The target was the FAD assembly factor SdhE from Alphaproteobacteria, a small protein that helps attach the flavin cofactor to succinate dehydrogenase. The site covered a largely helical surface and the adjoining C-terminal tail, and the binder was a helical minibinder of 77 residues.

Target sequence: MDTSAERQASGTPAHDLDTRRRRAAYRAHYRGTKEMDFLLGRYAAAHIATFDEAALTRFEQFLSVPDPDLQRWFLAPEMMAGTDFADLVADVRRFHGMDA

Starting binder: MDLLAELEKLSRRTAREREVSVASGREIFRLFREFLSRVRSGRLNESPAEVRRARRYIRATGRALGFDSLLREALAQ

In silico complex, binder last:
């Protein structure tokens, strides 16, 4: 019983994942423009605590995309069809009510 | 709804906010979509001067939030 709980926690320690979540939220909040700070930072503040490791890893990769590309994707999400970040772009837009 | 009155009210509110809330952001995008829908469908009852004022409110609000690039692109279409 203890070994099952330890095995479930041993892949990524809970505090390590929480540290990554806090760092990702900081990266999202401090992009350097009001527009990107708002779009990414508010989304992260609302969702980051619920991300499992896979979702967090994907979000961290998303945050590494240059802001000019992200801005273009948020403006024209249809160009994202079939790409790795299409659903994340759609989710951020939905969170902000950009699609209704 | 009185779209111009709502846009003016929102513009004044966002000018007073230090950080715009998520709720205010959603309201901005809702009103922006409603404005564009009326423009595209030809259902604006407002005079040309009122339409110009609505566009100024939208742009001023976008600048306060830093959405100017996105709004400029959308209004150009």
């Amino acid at each position: 019983m203890d070994t099952s709980a330890e095995r479930q926690a041993s892949g990524t320690p809970a505090h390590d994942l929480d540290t990554r979540r806090r760092r990702a939220a900081y990266r999202a909040h401090y992009r350097g423009t009001k527009e990107m700070d708002f779009l990414l930072g508010r989304y992260a503040a609302a969702h980051i605590a619920t991300f499992d490791e896979a979702a967090l890893t994907r979000f961290e990769q998303f945050l590494s995309v240059p802001d000019p590309d992200l801005q273009r994707w948020f403006l024209a999400p249809e160009m994202m069809a079939g790409t790795d970040f299409a659903d994340l772009v759609a989710d951020v837009r939905r969170f902000h009510g950009m699609d209704a | 709804m009185d779209l111009l009155a709502e846009l003016e009210k929102l513009s004044r509110r966002t000018a007073r906010e230090r950080e715009v809330s998520v709720a205010s952001g959603r309201e901005i995008f809702r009103l922006f979509r409603e404005f564009l829908s009326r423009v595209r469908s030809g259902r604006l009852n407002e005079s040309p001067a009122e339409v110009r004022r609505a566009r100024r409110y939208i742009r001023a609000t976008g600048r306060a939030l830093g959405f100017d690039s996105l709004l400029r692109e959308a209004l150009a279409q």

At the start, the binder's second helix lay against target R42 and the stretch from F95 to A100, while a loop and the fourth helix met target E35, F38 and L75. All structures and outcomes here were computed predictions, with nothing measured experimentally. Each design was made from, and compared with, the best one so far, called the working design.

## Design 1: position 25

The first substitution was G to K at position 25, in the second helix, where glycine grazed target F38 and H96. The design ranked worse than the start and was dropped. It could not be placed reliably on the target, possibly because lysine needed more room than F38 left.

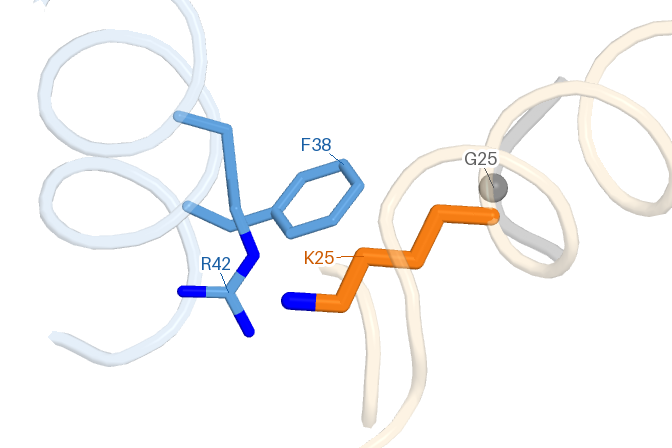
G to K at position 25, overlaid on the earlier pose, with the old residue gray, the new one orange, and target F38 and R42 blue. Here and below, any dashes link polar atoms that lie close in one sampled model; the discussion ignores those that don't recur across predictions.

## Design 2: positions 33 and 73

This design combined R to A at position 33, in the second helix, with E to R at position 73, in the fourth. Binder R33 had hydrogen-bonded to the backbone of target G97 and M98 and rested against M98, D99 and A100, while binder E73 had touched target L75. The pair scored above the start and became the working design.

Binder A33 kept contact with target M98, and binder R73 had no consistent partner. The pose shifted, bringing binder F29, R30 and F32 against target F38, G97 and L75, respectively. Binder E19 and V20 lost their polar links to target R42, and binder V22 left target F95. The new seating may explain the gain, but neither substitution could be credited alone.

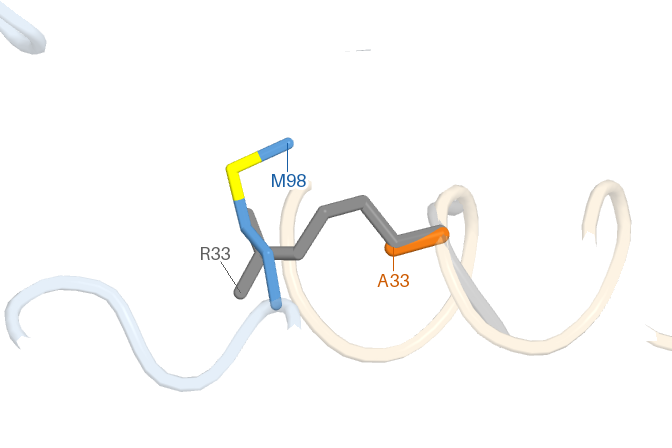
R to A at position 33 beside target M98, with the old binder overlaid on the new pose.

## Design 3: position 65

L to N at position 65 replaced a third-helix leucine that only brushed target K34. It ranked far worse, and leucine stayed. No dependable pose emerged. So faint a contact did not explain the loss, though asparagine's low helix propensity may have unsettled the approach to the following loop.

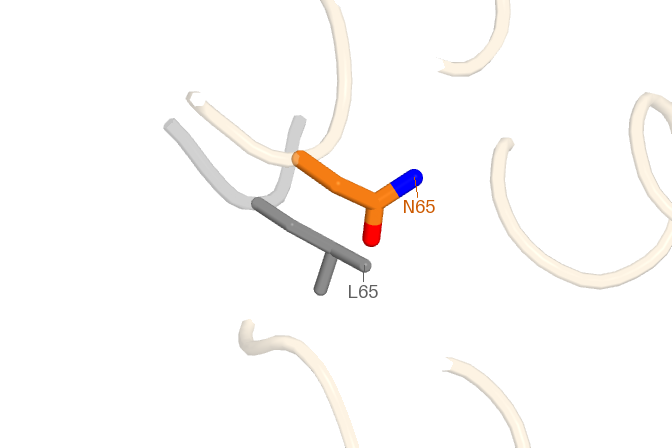
L to N at position 65, with no target residue near enough to draw.

## Design 4: position 66

In that loop, G to Y at position 66 changed another residue in marginal contact with target K34. The result scored far below the working design and was discarded. Its placement was uncertain. The ring may have crowded the target, or the turn may have needed backbone angles that glycine adopts most easily.

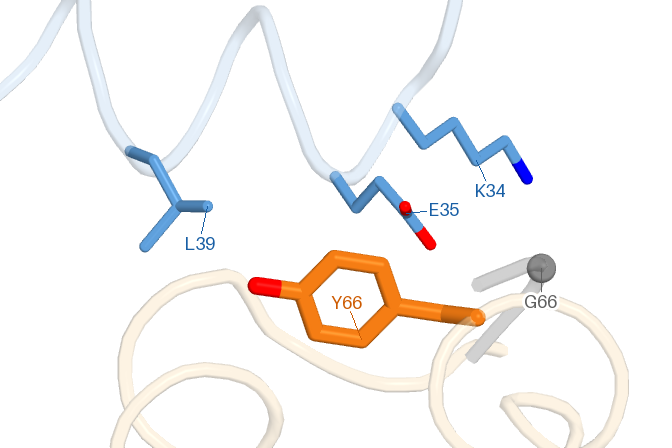
G to Y at position 66, overlaid on the earlier pose, with target K34, E35 and L39.

## Design 5: position 33

A to L at position 33 enlarged the second-helix residue resting on target M98. This ranked far worse, so alanine was retained. The prediction gave no trustworthy arrangement. Since arginine had fitted here in the starting pose, the likely trouble was leucine's branched shape or tighter space after the shift.

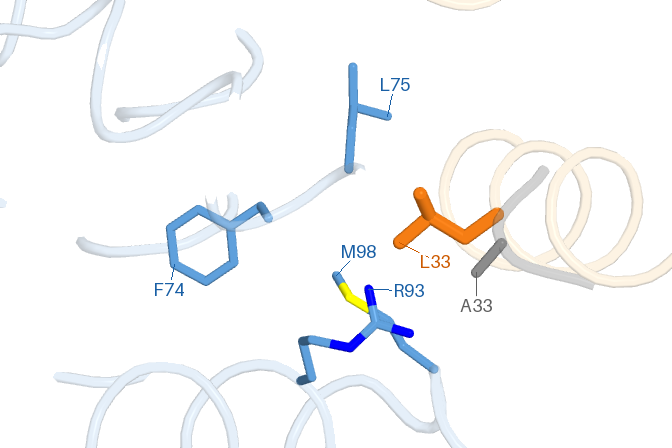
A to L at position 33, with target F74, L75, R93 and M98.

## Design 6: position 26

Next came R to M at position 26, in the second helix. The arginine lay against target F38 and H96 and hydrogen-bonded to the backbone of F95. Methionine scored far below it and was rejected. No reliable pose remained, plausibly because methionine could mimic arginine's nonpolar stem but could not donate its hydrogen bond.

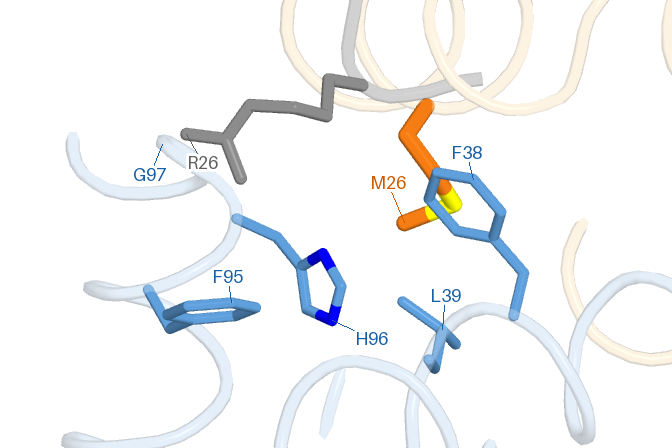
R to M at position 26, overlaid on the earlier pose, with target F38, L39, F95, H96 and G97.

## Design 7: position 34

E to L at position 34 removed a second-helix charge that just reached target A100. The design ranked better and was carried forward. Leucine made the same faint contact, so the interface offered no clear explanation. It may have steadied the helix or eased repulsion from the target's acidic C-terminal end.

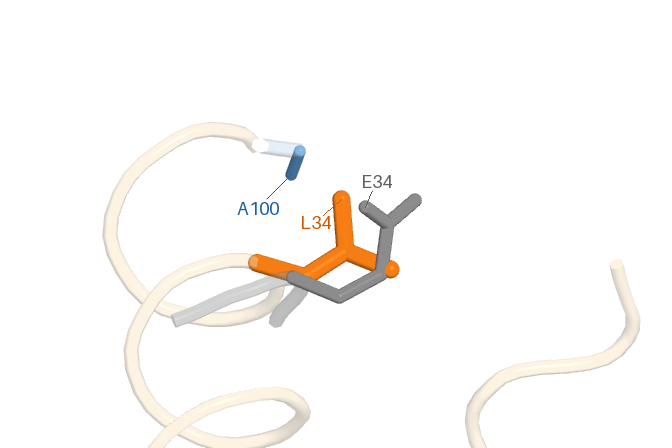
E to L at position 34, with target A100.

## Design 8: position 70

In the fourth helix, L to R at position 70 replaced a residue that nestled against target E35, Q71 and L75 and made a backbone hydrogen bond to E35. It ranked far worse and was not kept. The binder could no longer be positioned with confidence. Despite the nearby acid, a long charged side chain probably suited this partly nonpolar space poorly.

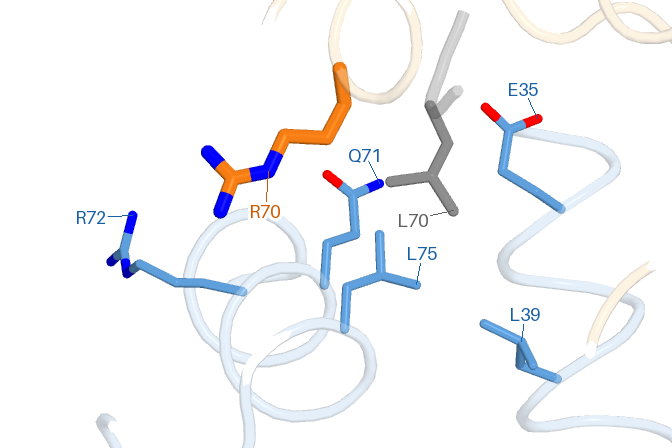
L to R at position 70, overlaid on the earlier pose, with target E35, L39, Q71, R72 and L75.

## Design 9: position 29

F to L at position 29 took away a second-helix ring that touched target E35, F38, L39 and M98. The two designs ranked about level, and the working design kept phenylalanine. Leucine held on to target F38, L39 and M98 and exchanged E35 for H96, suggesting that this hydrophobic patch did not require an aromatic partner.

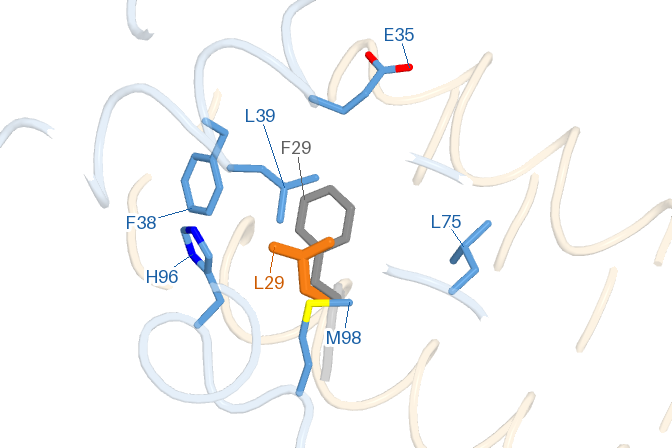
F to L at position 29, with target E35, F38, L39, L75, H96 and M98.

## Design 10: position 25

G to Y at position 25 put a ring where the second helix skimmed target F38. The design scored far below the working design, and glycine remained. As with lysine, there was no convincing pose. Both results suggested that the helix passed too close to the target for a large side chain.

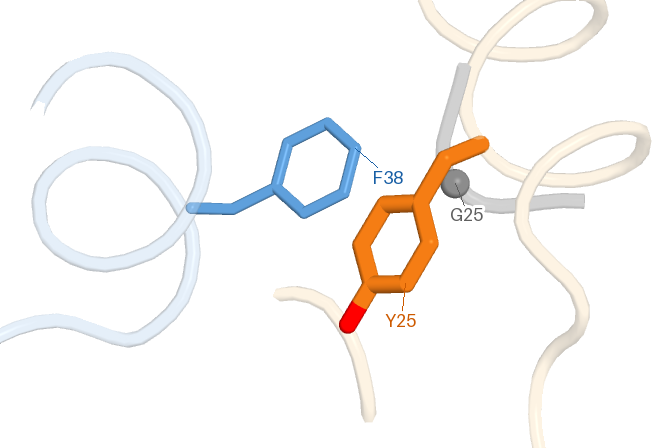
G to Y at position 25, with target F38.

## Design 11: position 65

L to A at position 65 shortened the third-helix residue that brushed target K34. This ranked better and became the working design. Alanine made a backbone hydrogen bond to target K34. Binder S69 gained a hydrogen bond to target Q71, binder R73 settled against the same glutamine, and binder R30 reached target M98. Meanwhile, binder F32 and A33 lost contact with target L75 and M98, respectively. Unlike asparagine, alanine favors helices, so it probably preserved the local structure while allowing a closer approach than leucine.

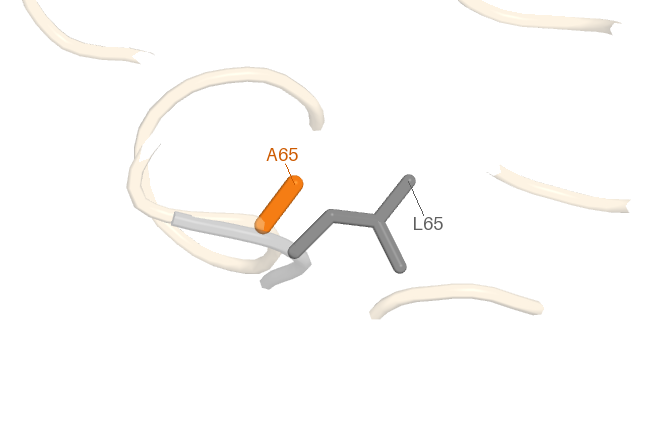
L to A at position 65, with no target residue within drawing distance.

## Design 12: position 69

S to H at position 69 altered the start of the fourth helix, where serine hydrogen-bonded to target E35 and Q71 and also made a backbone bond to E35. Histidine ranked worse and was set aside. It kept the backbone bond and touched target T33, but lost both side-chain hydrogen bonds. The small hydroxyl apparently fitted this polar spot better than a ring.

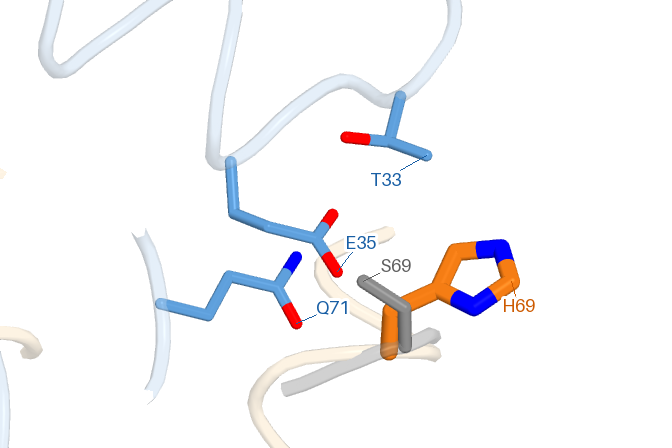
S to H at position 69, with target T33, E35 and Q71.

## Design 13: position 30

R to V at position 30 replaced a second-helix arginine that ran along target G97, M98 and A100 and hydrogen-bonded to the backbone of A100. The design scored far below the working design, which stood unchanged. Its pose was unresolved. Valine presumably lacked the reach and the donor groups to hold the tail, and its beta-branching may have strained the helix.

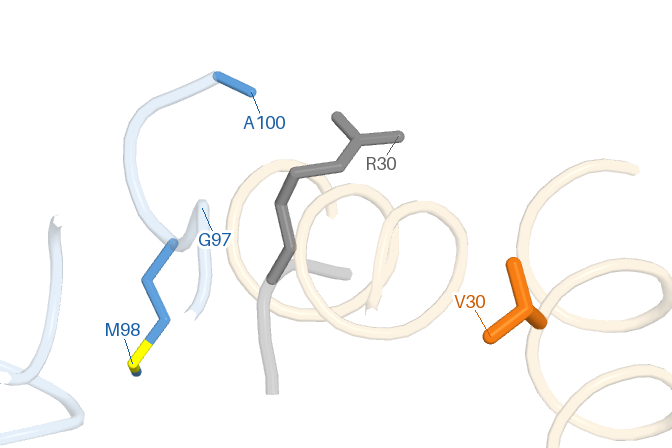
R to V at position 30, overlaid on the earlier pose, with target G97, M98 and A100.

## Design 14: position 29

F to L at position 29 was tried again, now with alanine at binder position 65. The phenylalanine still touched target E35, F38, L39 and M98. This time leucine ranked better and was adopted. It met target F38, L39, H96 and M98 as before, while binder R73 gained contact with target P68. The different outcome suggested that the substitution at position 65 had adjusted the fit in leucine's favor.

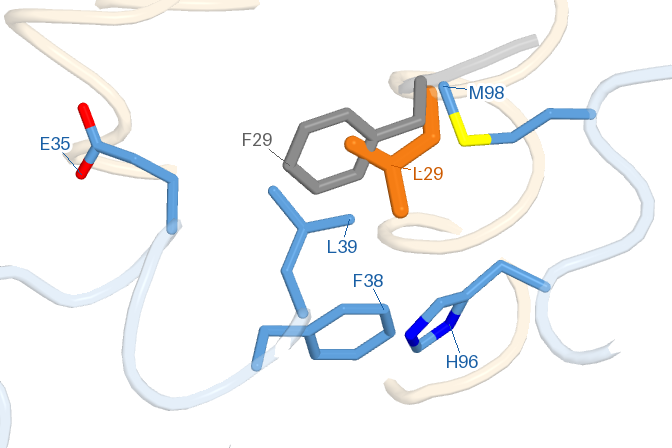
F to L at position 29, with target E35, F38, L39, H96 and M98.

## Design 15: position 36

Farther along the second helix, L to V at position 36 trimmed a side chain lying against target L75. Valine scored above leucine and joined the working design. It touched the same residue, so the contacts left the gain unexplained, although a shorter side chain may have fitted more snugly.

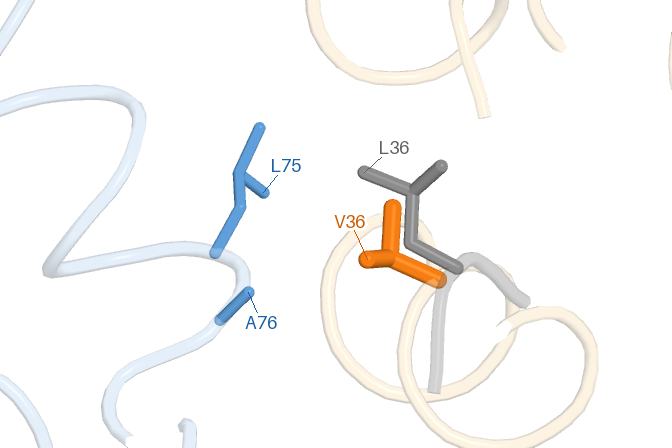
L to V at position 36, with target L75 and A76.

## Design 16: position 67

F to W at position 67 enlarged the loop's aromatic ring, which sat against target K34, E35 and F38. The ranking was essentially unchanged, and phenylalanine stayed. Tryptophan kept those partners, but binder R26 lost contact with target F38, and binder R73 lost a hydrogen bond to target Q71. These losses may have offset any benefit of the larger ring.

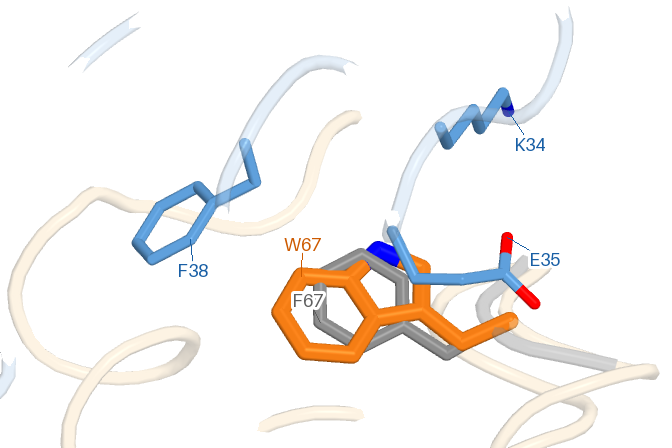
F to W at position 67, with target K34, E35 and F38.

## The resulting binder

Design 15 was the best overall and ranked far better than the start, with a confidently predicted interface. It carried F to L at position 29, R to A at 33, E to L at 34, L to V at 36, L to A at 65 and E to R at 73.

Final binder: MDLLAELEKLSRRTAREREVSVASGREILRLFALFVSRVRSGRLNESPAEVRRARRYIRATGRAAGFDSLLRRALAQ

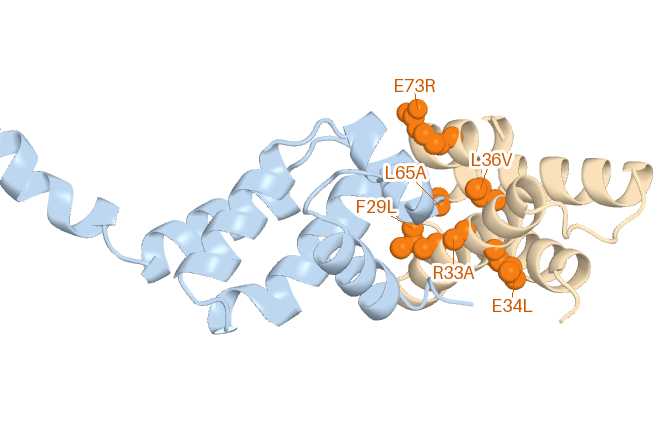
The whole final complex, with the target pale blue, the binder pale orange and the side chains that differ from the start as orange spheres.

Along the binder's second helix, the predictions favored modest hydrophobic side chains flanked by arginines. Binder L29 covered target F38, L39, H96 and M98, and binder V36 met target L75. Arginines at positions 26 and 30 were preferred over nonpolar replacements, probably for their hydrogen bonds to the target's C-terminal backbone. Binder R40 touched target A76 and M79 and formed a salt bridge with E78, but was never varied. At peripheral position 34, leucine was favored over glutamate.

The other anchor was target E35, held by backbone hydrogen bonds from binder D68, S69 and L70. Around it, the predictions favored a binder with alanine at 65, an aromatic ring at 67, a small hydroxyl at 69 and leucine at 70. Binder R73 ended up against target P68, Q71, R72 and L75, hydrogen-bonding to Q71, though it was never tested alone. Binder R26 and R73 also sat near like charges, target R42 and R72, at unknown cost.

The predictions argued against large side chains in place of the binder's glycines at 25 and 66, and against leucine at 33, asparagine at 65, histidine at 69 and arginine at 70.